# Mutational analysis of a minibinder against a SnoaL-like protein

Target, a SnoaL-like protein from Actinomycetes: MTAVHPNVETLRAVYRDLTCIGDHLDEHAVLHPATRAVDPDAGEVRGAAAVQRWEVDLVDSTDATLVMDVQHITANDHFGAVLGTLRARFGDQEFTEAFCGLWRFRDGRIVEHWENIYDPRRLAAIASADRRSG

Starting 68-residue minibinder: MSEEEEGSRKLTPEQIDEWEERLKDNVSEAIGKMQDEVPFEELKEFKEDLLDEIIETLRVILRRRRRR

Predicted complex (target, then binder):
């Protein structure tokens, strides 16, 4: 049995099922959406409840087809990074993109998360089209 | 360069560079927030190790996205 940093274990669990992120969030956690790169009006998601809902909403928007194919995790007491390939279906559109999740920790809890995706313009276009989801 | 079409599936060298720089900026921002909580020597070592690891891994992932 190889010892693994607890924050690495947390990130493995989160990327295995994003809807479980709430078990690991600090009360005042902040999430920075991937679309902030192209949407100057994109806001921060503040608070554990709001961040949890953000992740649940993401999974639901893909009709539970979201797969975060993790290729690398590194973390210490203060920071973590997860790199990989995101695969999902949004309505009838298939979406595959490189992602990098950046994570800040304090005392084993997630205090801040930056979502990053290779093509945020395509993600933003899909998000605006979700109002027509059938 | 006003005609950005549906080329989002393929990665140009310029797109790779832009994404890499954005990630470096995000890591720098996070490290800046840690300066009040982490001794400088731990922060310096962490930054150097983390940035190198992120860049190396990112280039591996992006090469898999290139077909040729």
């Amino acid at each position: 049995m190889t010892a693994v940093h607890p924050n690495v274990e947390t990130l493995r669990a989160v990327y295995r099922d994003l809807t479980c992120i709430g078990d690991h969030l600090d009360e005042h956690a902040v999430l920075h959406p991937a679309t902030r790169a192209v949407d100057p009006d994109a806001g921060e998601v503040r608070g554990a409840a709001a961040v949890q809902r953000w992740e649940v909403d993401l999974v639901d928007s893909t009709d539970a087809t979201l797969v975060m194919d993790v290729q690398h995790i590194t973390a210490n007491d203060h920071f973590g990074a997860v790199l990989g390939t995101l695969r999902a279906r949004f309505g009838d559109q298939e979406f595959t993109e490189a992602f990098c999740g950046l994570w800040r920790f304090r005392d084993g809890r997630i205090v801040e998360h930056w979502e990053n995706i290779y093509d945020p313009r395509r993600l933003a276009a899909i998000a605006s089209a979700d109002r027509r989801s059938g | 360069m006003s005609e950005e079409e549906e080329g989002s599936r393929k990665l140009t060298p310029e797109q790779i560079d832009e994404w890499e720089e954005r990630l470096k900026d995000n890591v720098s921002e996070a490290i800046g927030k840690m300066q009040d909580e982490v001794p400088f020597e731990e922060l310096k070592e962490f930054k150097e190790d983390l940035l190198d690891e992120i860049i190396e891994t990112l280039r591996v992932i992006l090469r898999r996205r290139r077909r040729r």

The site is a strand-rich face of the target, with hydrophobic F79, A81, L83, C100, L102 and W114 bordered by H72, H78, R104, R106, E112 and Y118. The binder covers it mainly with helices 2 and 3. All structures and changes in binding are computed, and none has been checked experimentally. Each variant is compared with the parent, the best design up to that point.

## E4P, K33A and R64E

E4P, K33A and R64E together leave the ranking essentially unchanged. Binder K33 gives up a salt bridge to target E112, and the alanine rests against target R104. Binder positions 4 and 64 make little or no contact in either design. The salt bridge appears dispensable here, and the parent is kept.

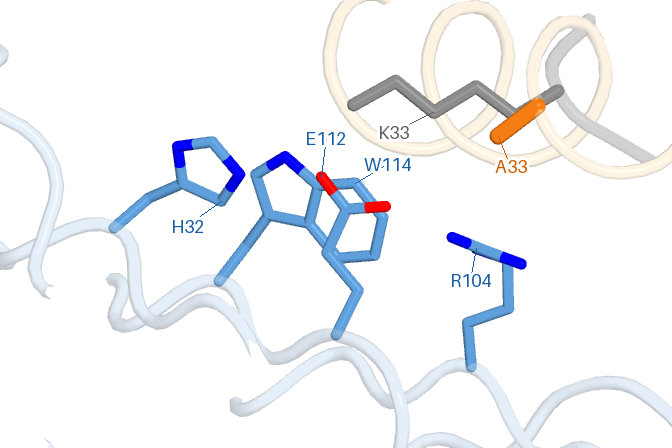
K33A, with the old side chain in gray, the new in orange, and target R104, E112 and W114 in blue. Only one of the repeated predictions is pictured each time, with dashes for its possible hydrogen bonds; a bond that most other predictions lack is treated as absent in the text.

## Q15E, W19F and A30L

The Q15E, W19F and A30L variant ranks better and becomes the parent. On helix 2, E15 adds a hydrogen bond to target Y118, while F19 retains target I117 and Y118 and also reaches N116. Binder L30 keeps target F79 and W114 and extends to R104, plausibly filling space that alanine leaves open. Binder R22 and N26 also gain hydrogen bonds, to the target's Y118 backbone and R36 respectively. No single mutation can be credited.

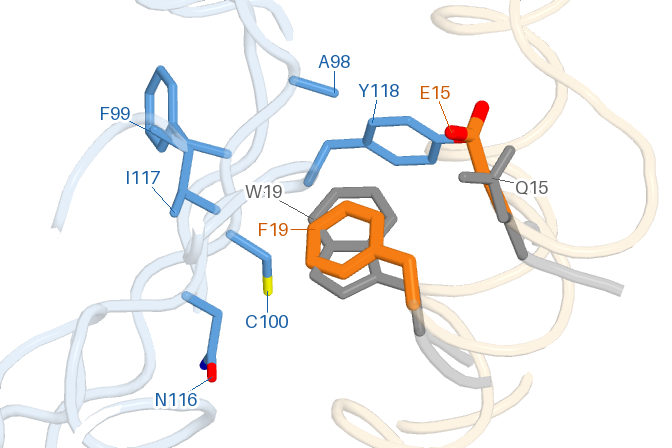
W19F and Q15E beside target N116, I117 and Y118.

## R22W, M34Q and R65N

Combining R22W, M34Q and R65N is predicted to weaken binding greatly, and no reliable complex emerges. In the parent, binder R22 hydrogen-bonds to the target backbone at I117 and Y118, M34 lies against target H78 and F79, and R65 pairs with target E97. The loss could reflect either missing arginine or a polar amide placed against aromatic rings.

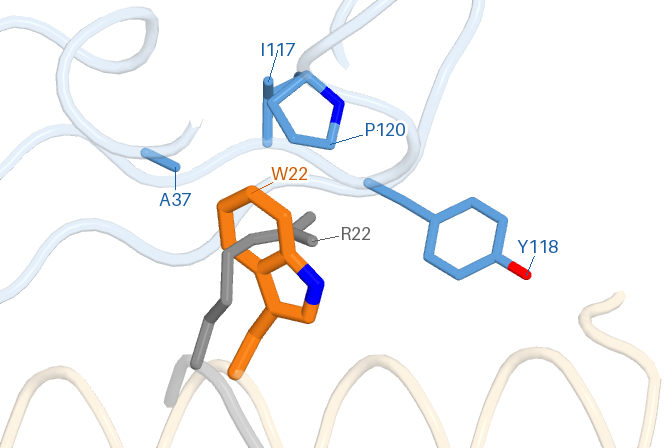
R22W near target I117, Y118 and P120.

## E6N

E6N is predicted to be tolerated, with no clear gain, and is not carried forward. The helix 1 glutamate only grazes target T96 and the asparagine makes no lasting contact, as expected of a peripheral position.

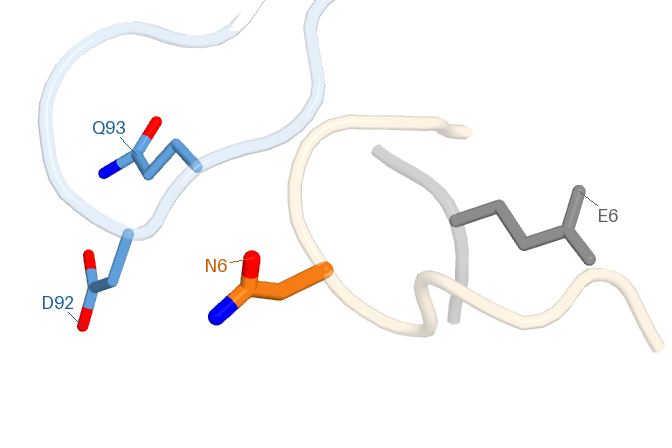
E6N near target D92 and Q93, with the old binder overlaid on the new pose.

## L30Y, E53S and L62Y

With L30Y, E53S and L62Y, the binder ranks far worse and cannot be placed with confidence. Tyrosine may be too large for the space binder L30 occupies among target F79, R104 and W114. Serine is probably too short to replace the hydrogen bond from binder E53 to target H72. Binder L62 only brushes target A98, although a bulkier residue there could also interfere.

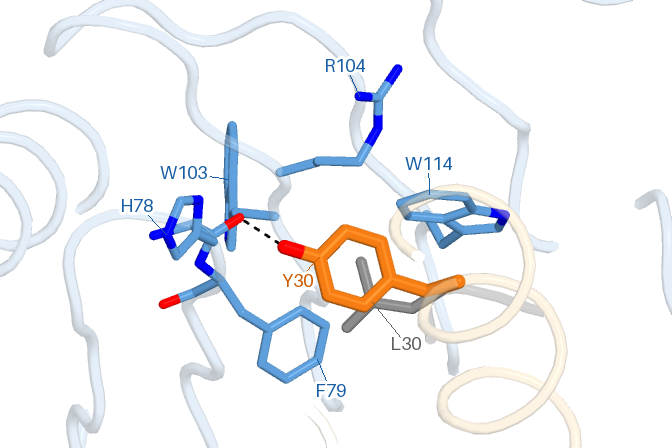
L30Y among target F79, R104 and W114.

## L23M and M34H

L23M with M34H is predicted to be severely damaging, leaving the binding mode uncertain. The parent sets L23 against target C100 and N116, and M34 against target H78 and F79. A rigid, polar histidine may suit that aromatic patch poorly, but its effect cannot be separated from that of L23M.

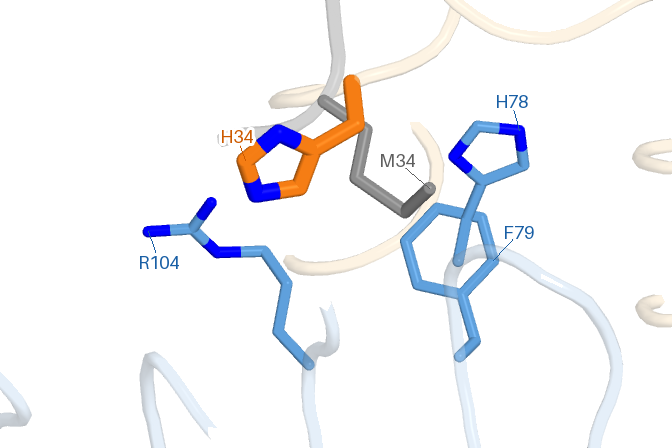
M34H beside target H78, F79 and R104.

## L58F and R64V

The L58F and R64V variant is predicted to bind worse. On helix 3, F58 presses against target L83, A98 and F99, a region leucine scarcely reaches, while V64 loses a marginal contact with target Q71. Binder R65 also loses its salt bridge to target E97, suggesting that the added packing comes at a cost further along the helix.

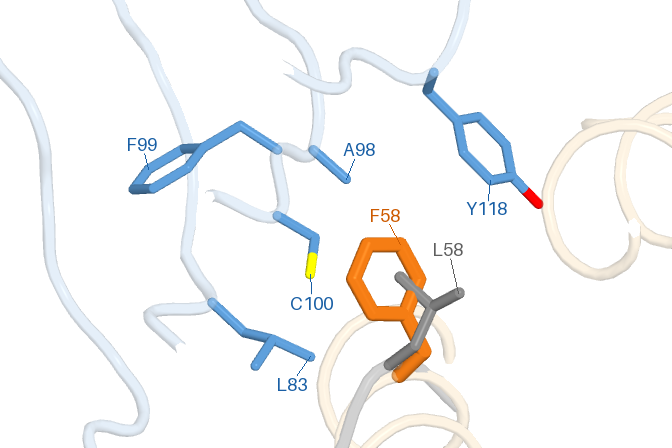
L58F near target L83, A98 and F99.

## E18Q, E53K and I54T

E18Q, E53K and I54T are predicted to diminish binding sharply, and yield no dependable pose. Binder E18 has no stable target contact, so the helix 3 mutations are likelier causes. E53K reverses the charge of a hydrogen-bond partner of target H72. I54T puts a smaller, polar residue where isoleucine covers hydrophobic target A81, L83 and C100.

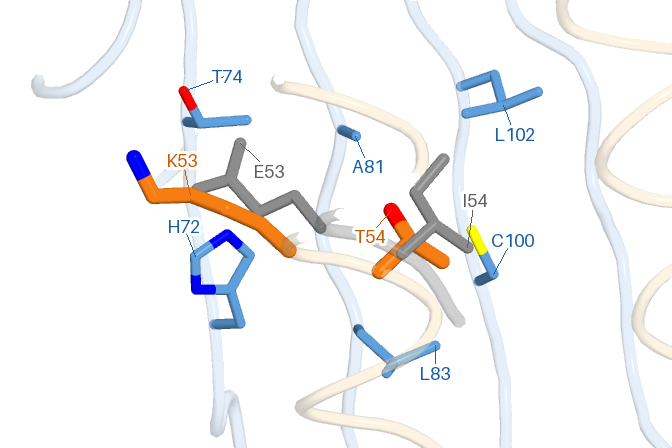
I54T and E53K with target H72, T74, A81, L83 and C100.

## M34L and F46E

M34L with F46E is predicted to strengthen binding, and both enter the parent. Binder L34 keeps target H78 and F79 and adds R104, while binder L30 trades target R104 for L102. Binder E46 still touches target F79, as phenylalanine did. A better fit of the two leucines is a plausible explanation, although neither mutation is tested alone.

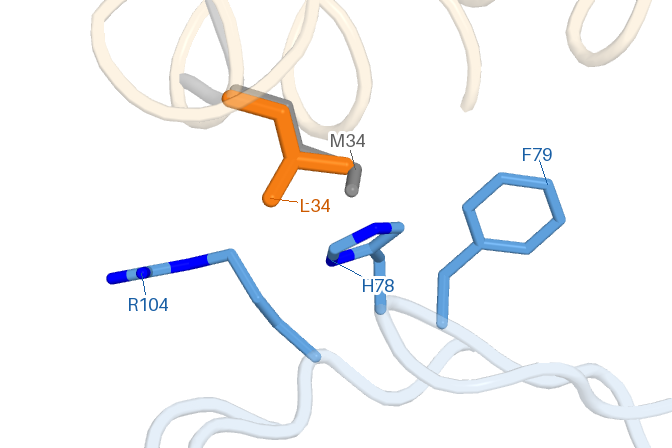
M34L beside target H78, F79 and R104.

## F19H, E46D and T57N

The combination of F19H, E46D and T57N ranks far worse, with no trustworthy model of the complex. In the parent, F19 meets target N116, I117 and Y118, E46 meets target F79, and T57 meets target H72 and L83. Each replacement offers less nonpolar surface, which may loosen packing on both helices.

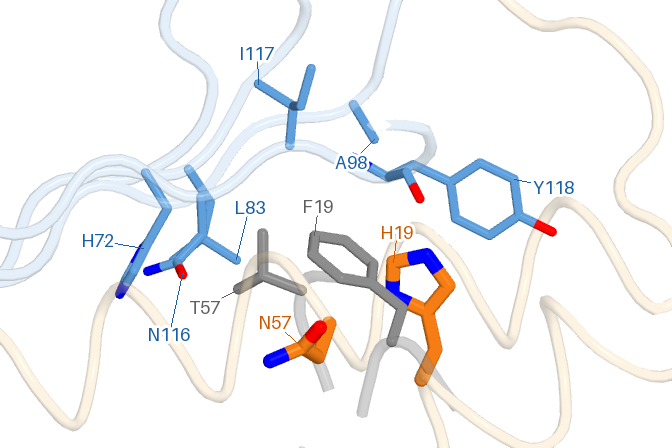
F19H and T57N, overlaid on the parent's pose, with target H72, L83, I117 and Y118.

## F19W, L30A and L34M

Restoring starting residues through F19W, L30A and L34M is predicted to weaken binding substantially. The variant has no well-defined pose. It alters helix 2 packing from target Y118 across to F79 and R104 while retaining binder E46. This supports the joint value of binder F19, L30 and L34, at least with glutamate at position 46.

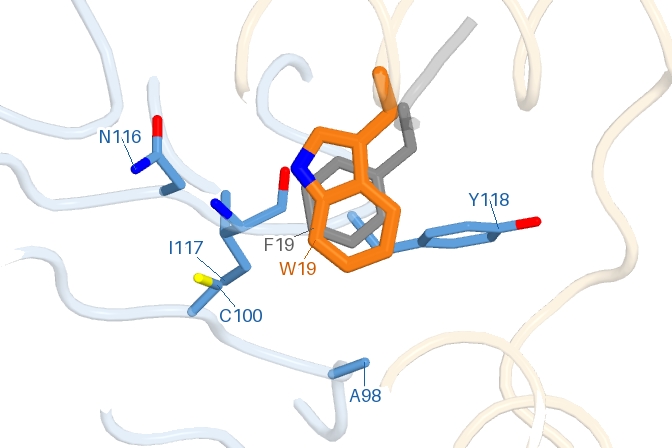
F19W near target A98, N116, I117 and Y118.

## S8V and E15Q

S8V with E15Q ranks about level with the parent, which stays. Binder loop residue 8 loses a faint contact with target T96, and Q15 keeps neither the hydrogen bond nor the packing of E15 with target Y118. Those interactions therefore seem to contribute little.

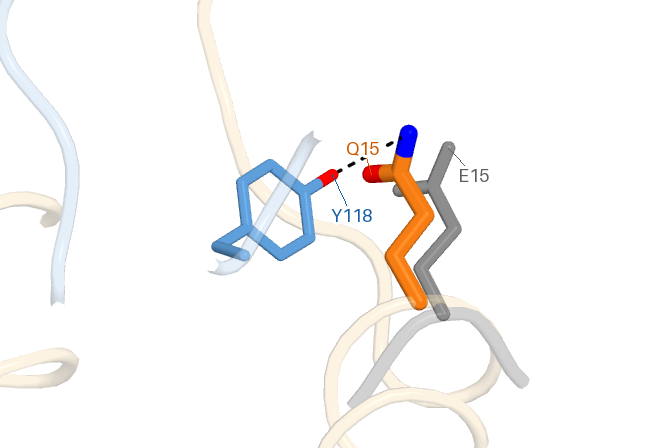
E15Q beside target Y118.

## E29L, E37D and R65F

Together, E29L, E37D and R65F are predicted to diminish binding. Binder L29 removes a like-charge approach to target E112 but forfeits a hydrogen bond to target W114. Binder D37 pairs with target R104 as well as R106, and F65 settles on target A98, which arginine only skims in this parent. Binder E53 loses a hydrogen bond to target T74. The lost hydrogen bonds may outweigh the gains, but the contacts give no clear explanation.

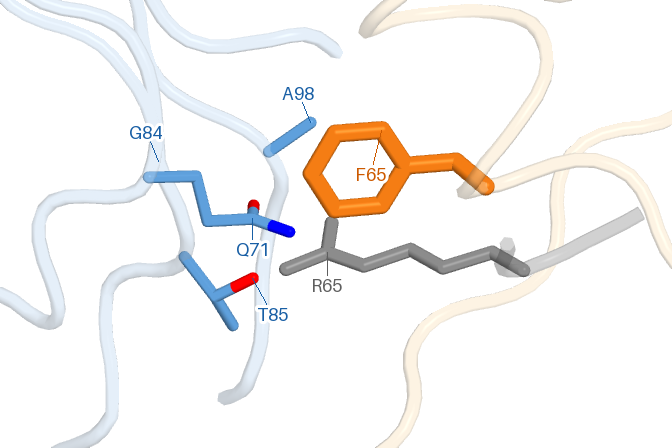
R65F near target Q71, T85 and A98, with the old binder overlaid on the new pose.

## L34W

L34W alone ranks far worse and leaves no credible bound arrangement. Binder L34 sits against target H78, F79 and R104, where the much larger indole probably cannot fit. Hydrophobic character alone seems insufficient at this position.

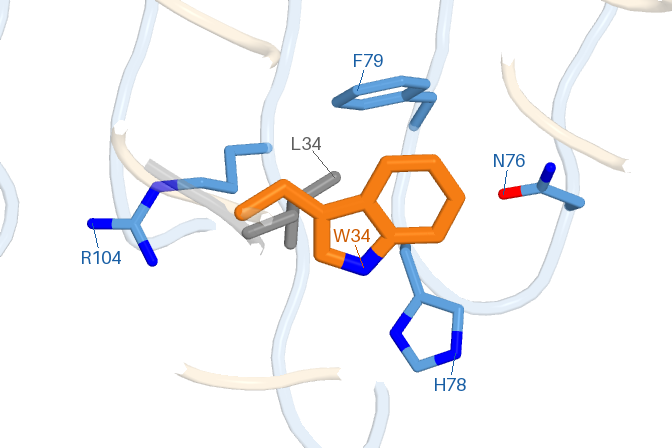
L34W among target N76, H78, F79 and R104.

## L11W, E15I and R22M

The L11W, E15I and R22M variant is predicted to bind far worse. The pose shifts, and binder loop residue 11 leaves target Y118 for Q71, L83, G84 and A98. Binder I15 touches target Y118 without a hydrogen bond, and M22 meets target N116 but cannot reproduce arginine's bonds to the target backbone. Binder R9 gains a salt bridge to target E97, yet binder L23, I54 and I61 all lose some packing. The new contacts apparently fail to compensate for the disturbed interface.

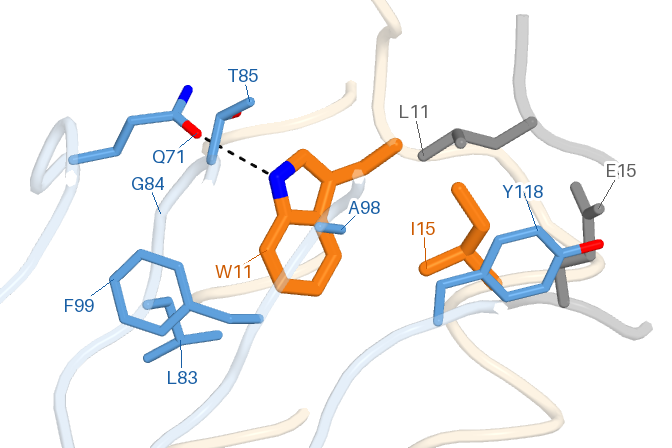
L11W and E15I with target Q71, L83, A98 and Y118, the old binder overlaid on the new pose.

## E46M

E46M is predicted to boost binding and is carried forward. Both side chains contact target F79 from helix 3, so the difference probably lies in their chemistry. Methionine offers the ring a flexible, nonpolar partner and avoids the cost of partly burying a charge.

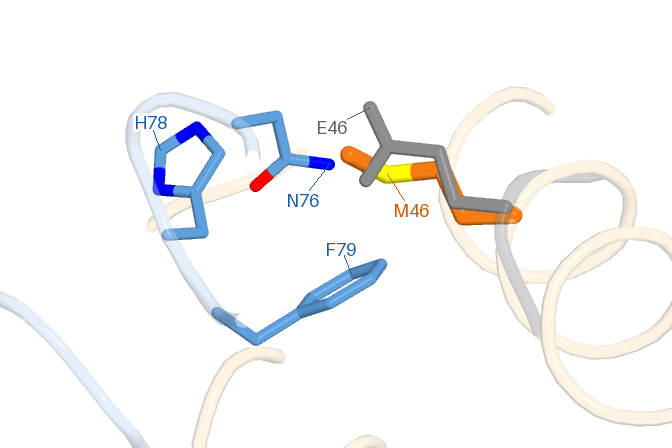
E46M beside target N76, H78 and F79.

## Final design and target preferences

The best design overall: MSEEEEGSRKLTPEEIDEFEERLKDNVSELIGKLQDEVPFEELKEMKEDLLDEIIETLRVILRRRRRR

It carries Q15E, W19F, A30L, M34L and F46M, ranks far better than the start, and has a confidently predicted interface.

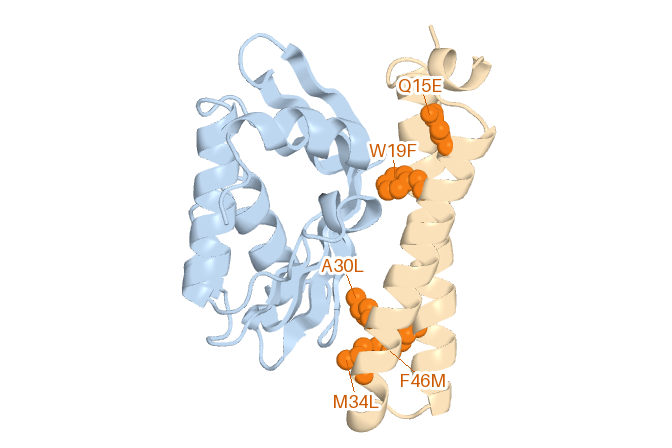
The final complex, with the target in pale blue, the binder in pale orange and side chains that differ from the start as orange spheres.

The predictions favor medium-sized hydrophobic side chains around target F79: leucine at binder positions 30 and 34 and methionine at 46, supported by I31 and L50. They also favor keeping binder F19 against target I117 and Y118, and binder L23, I54, T57 and I61 over the strand surface around target L83 and C100.

At the margins, the preferred design uses polar partners: binder R22 for the target backbone at I117 and Y118, N26 for target R36 and N116, E53 for target H72 and T74, and R65 for target E97. Binder positions 4, 6, 8, 15 and 33 appear more permissive.

The predictions disfavor tryptophan at binder position 34 most clearly. Combined mutations also argue, less decisively, against aromatic bulk at 30 or 58, polar replacements at 19, 34 or 54, and removal of R22, E53 or R65.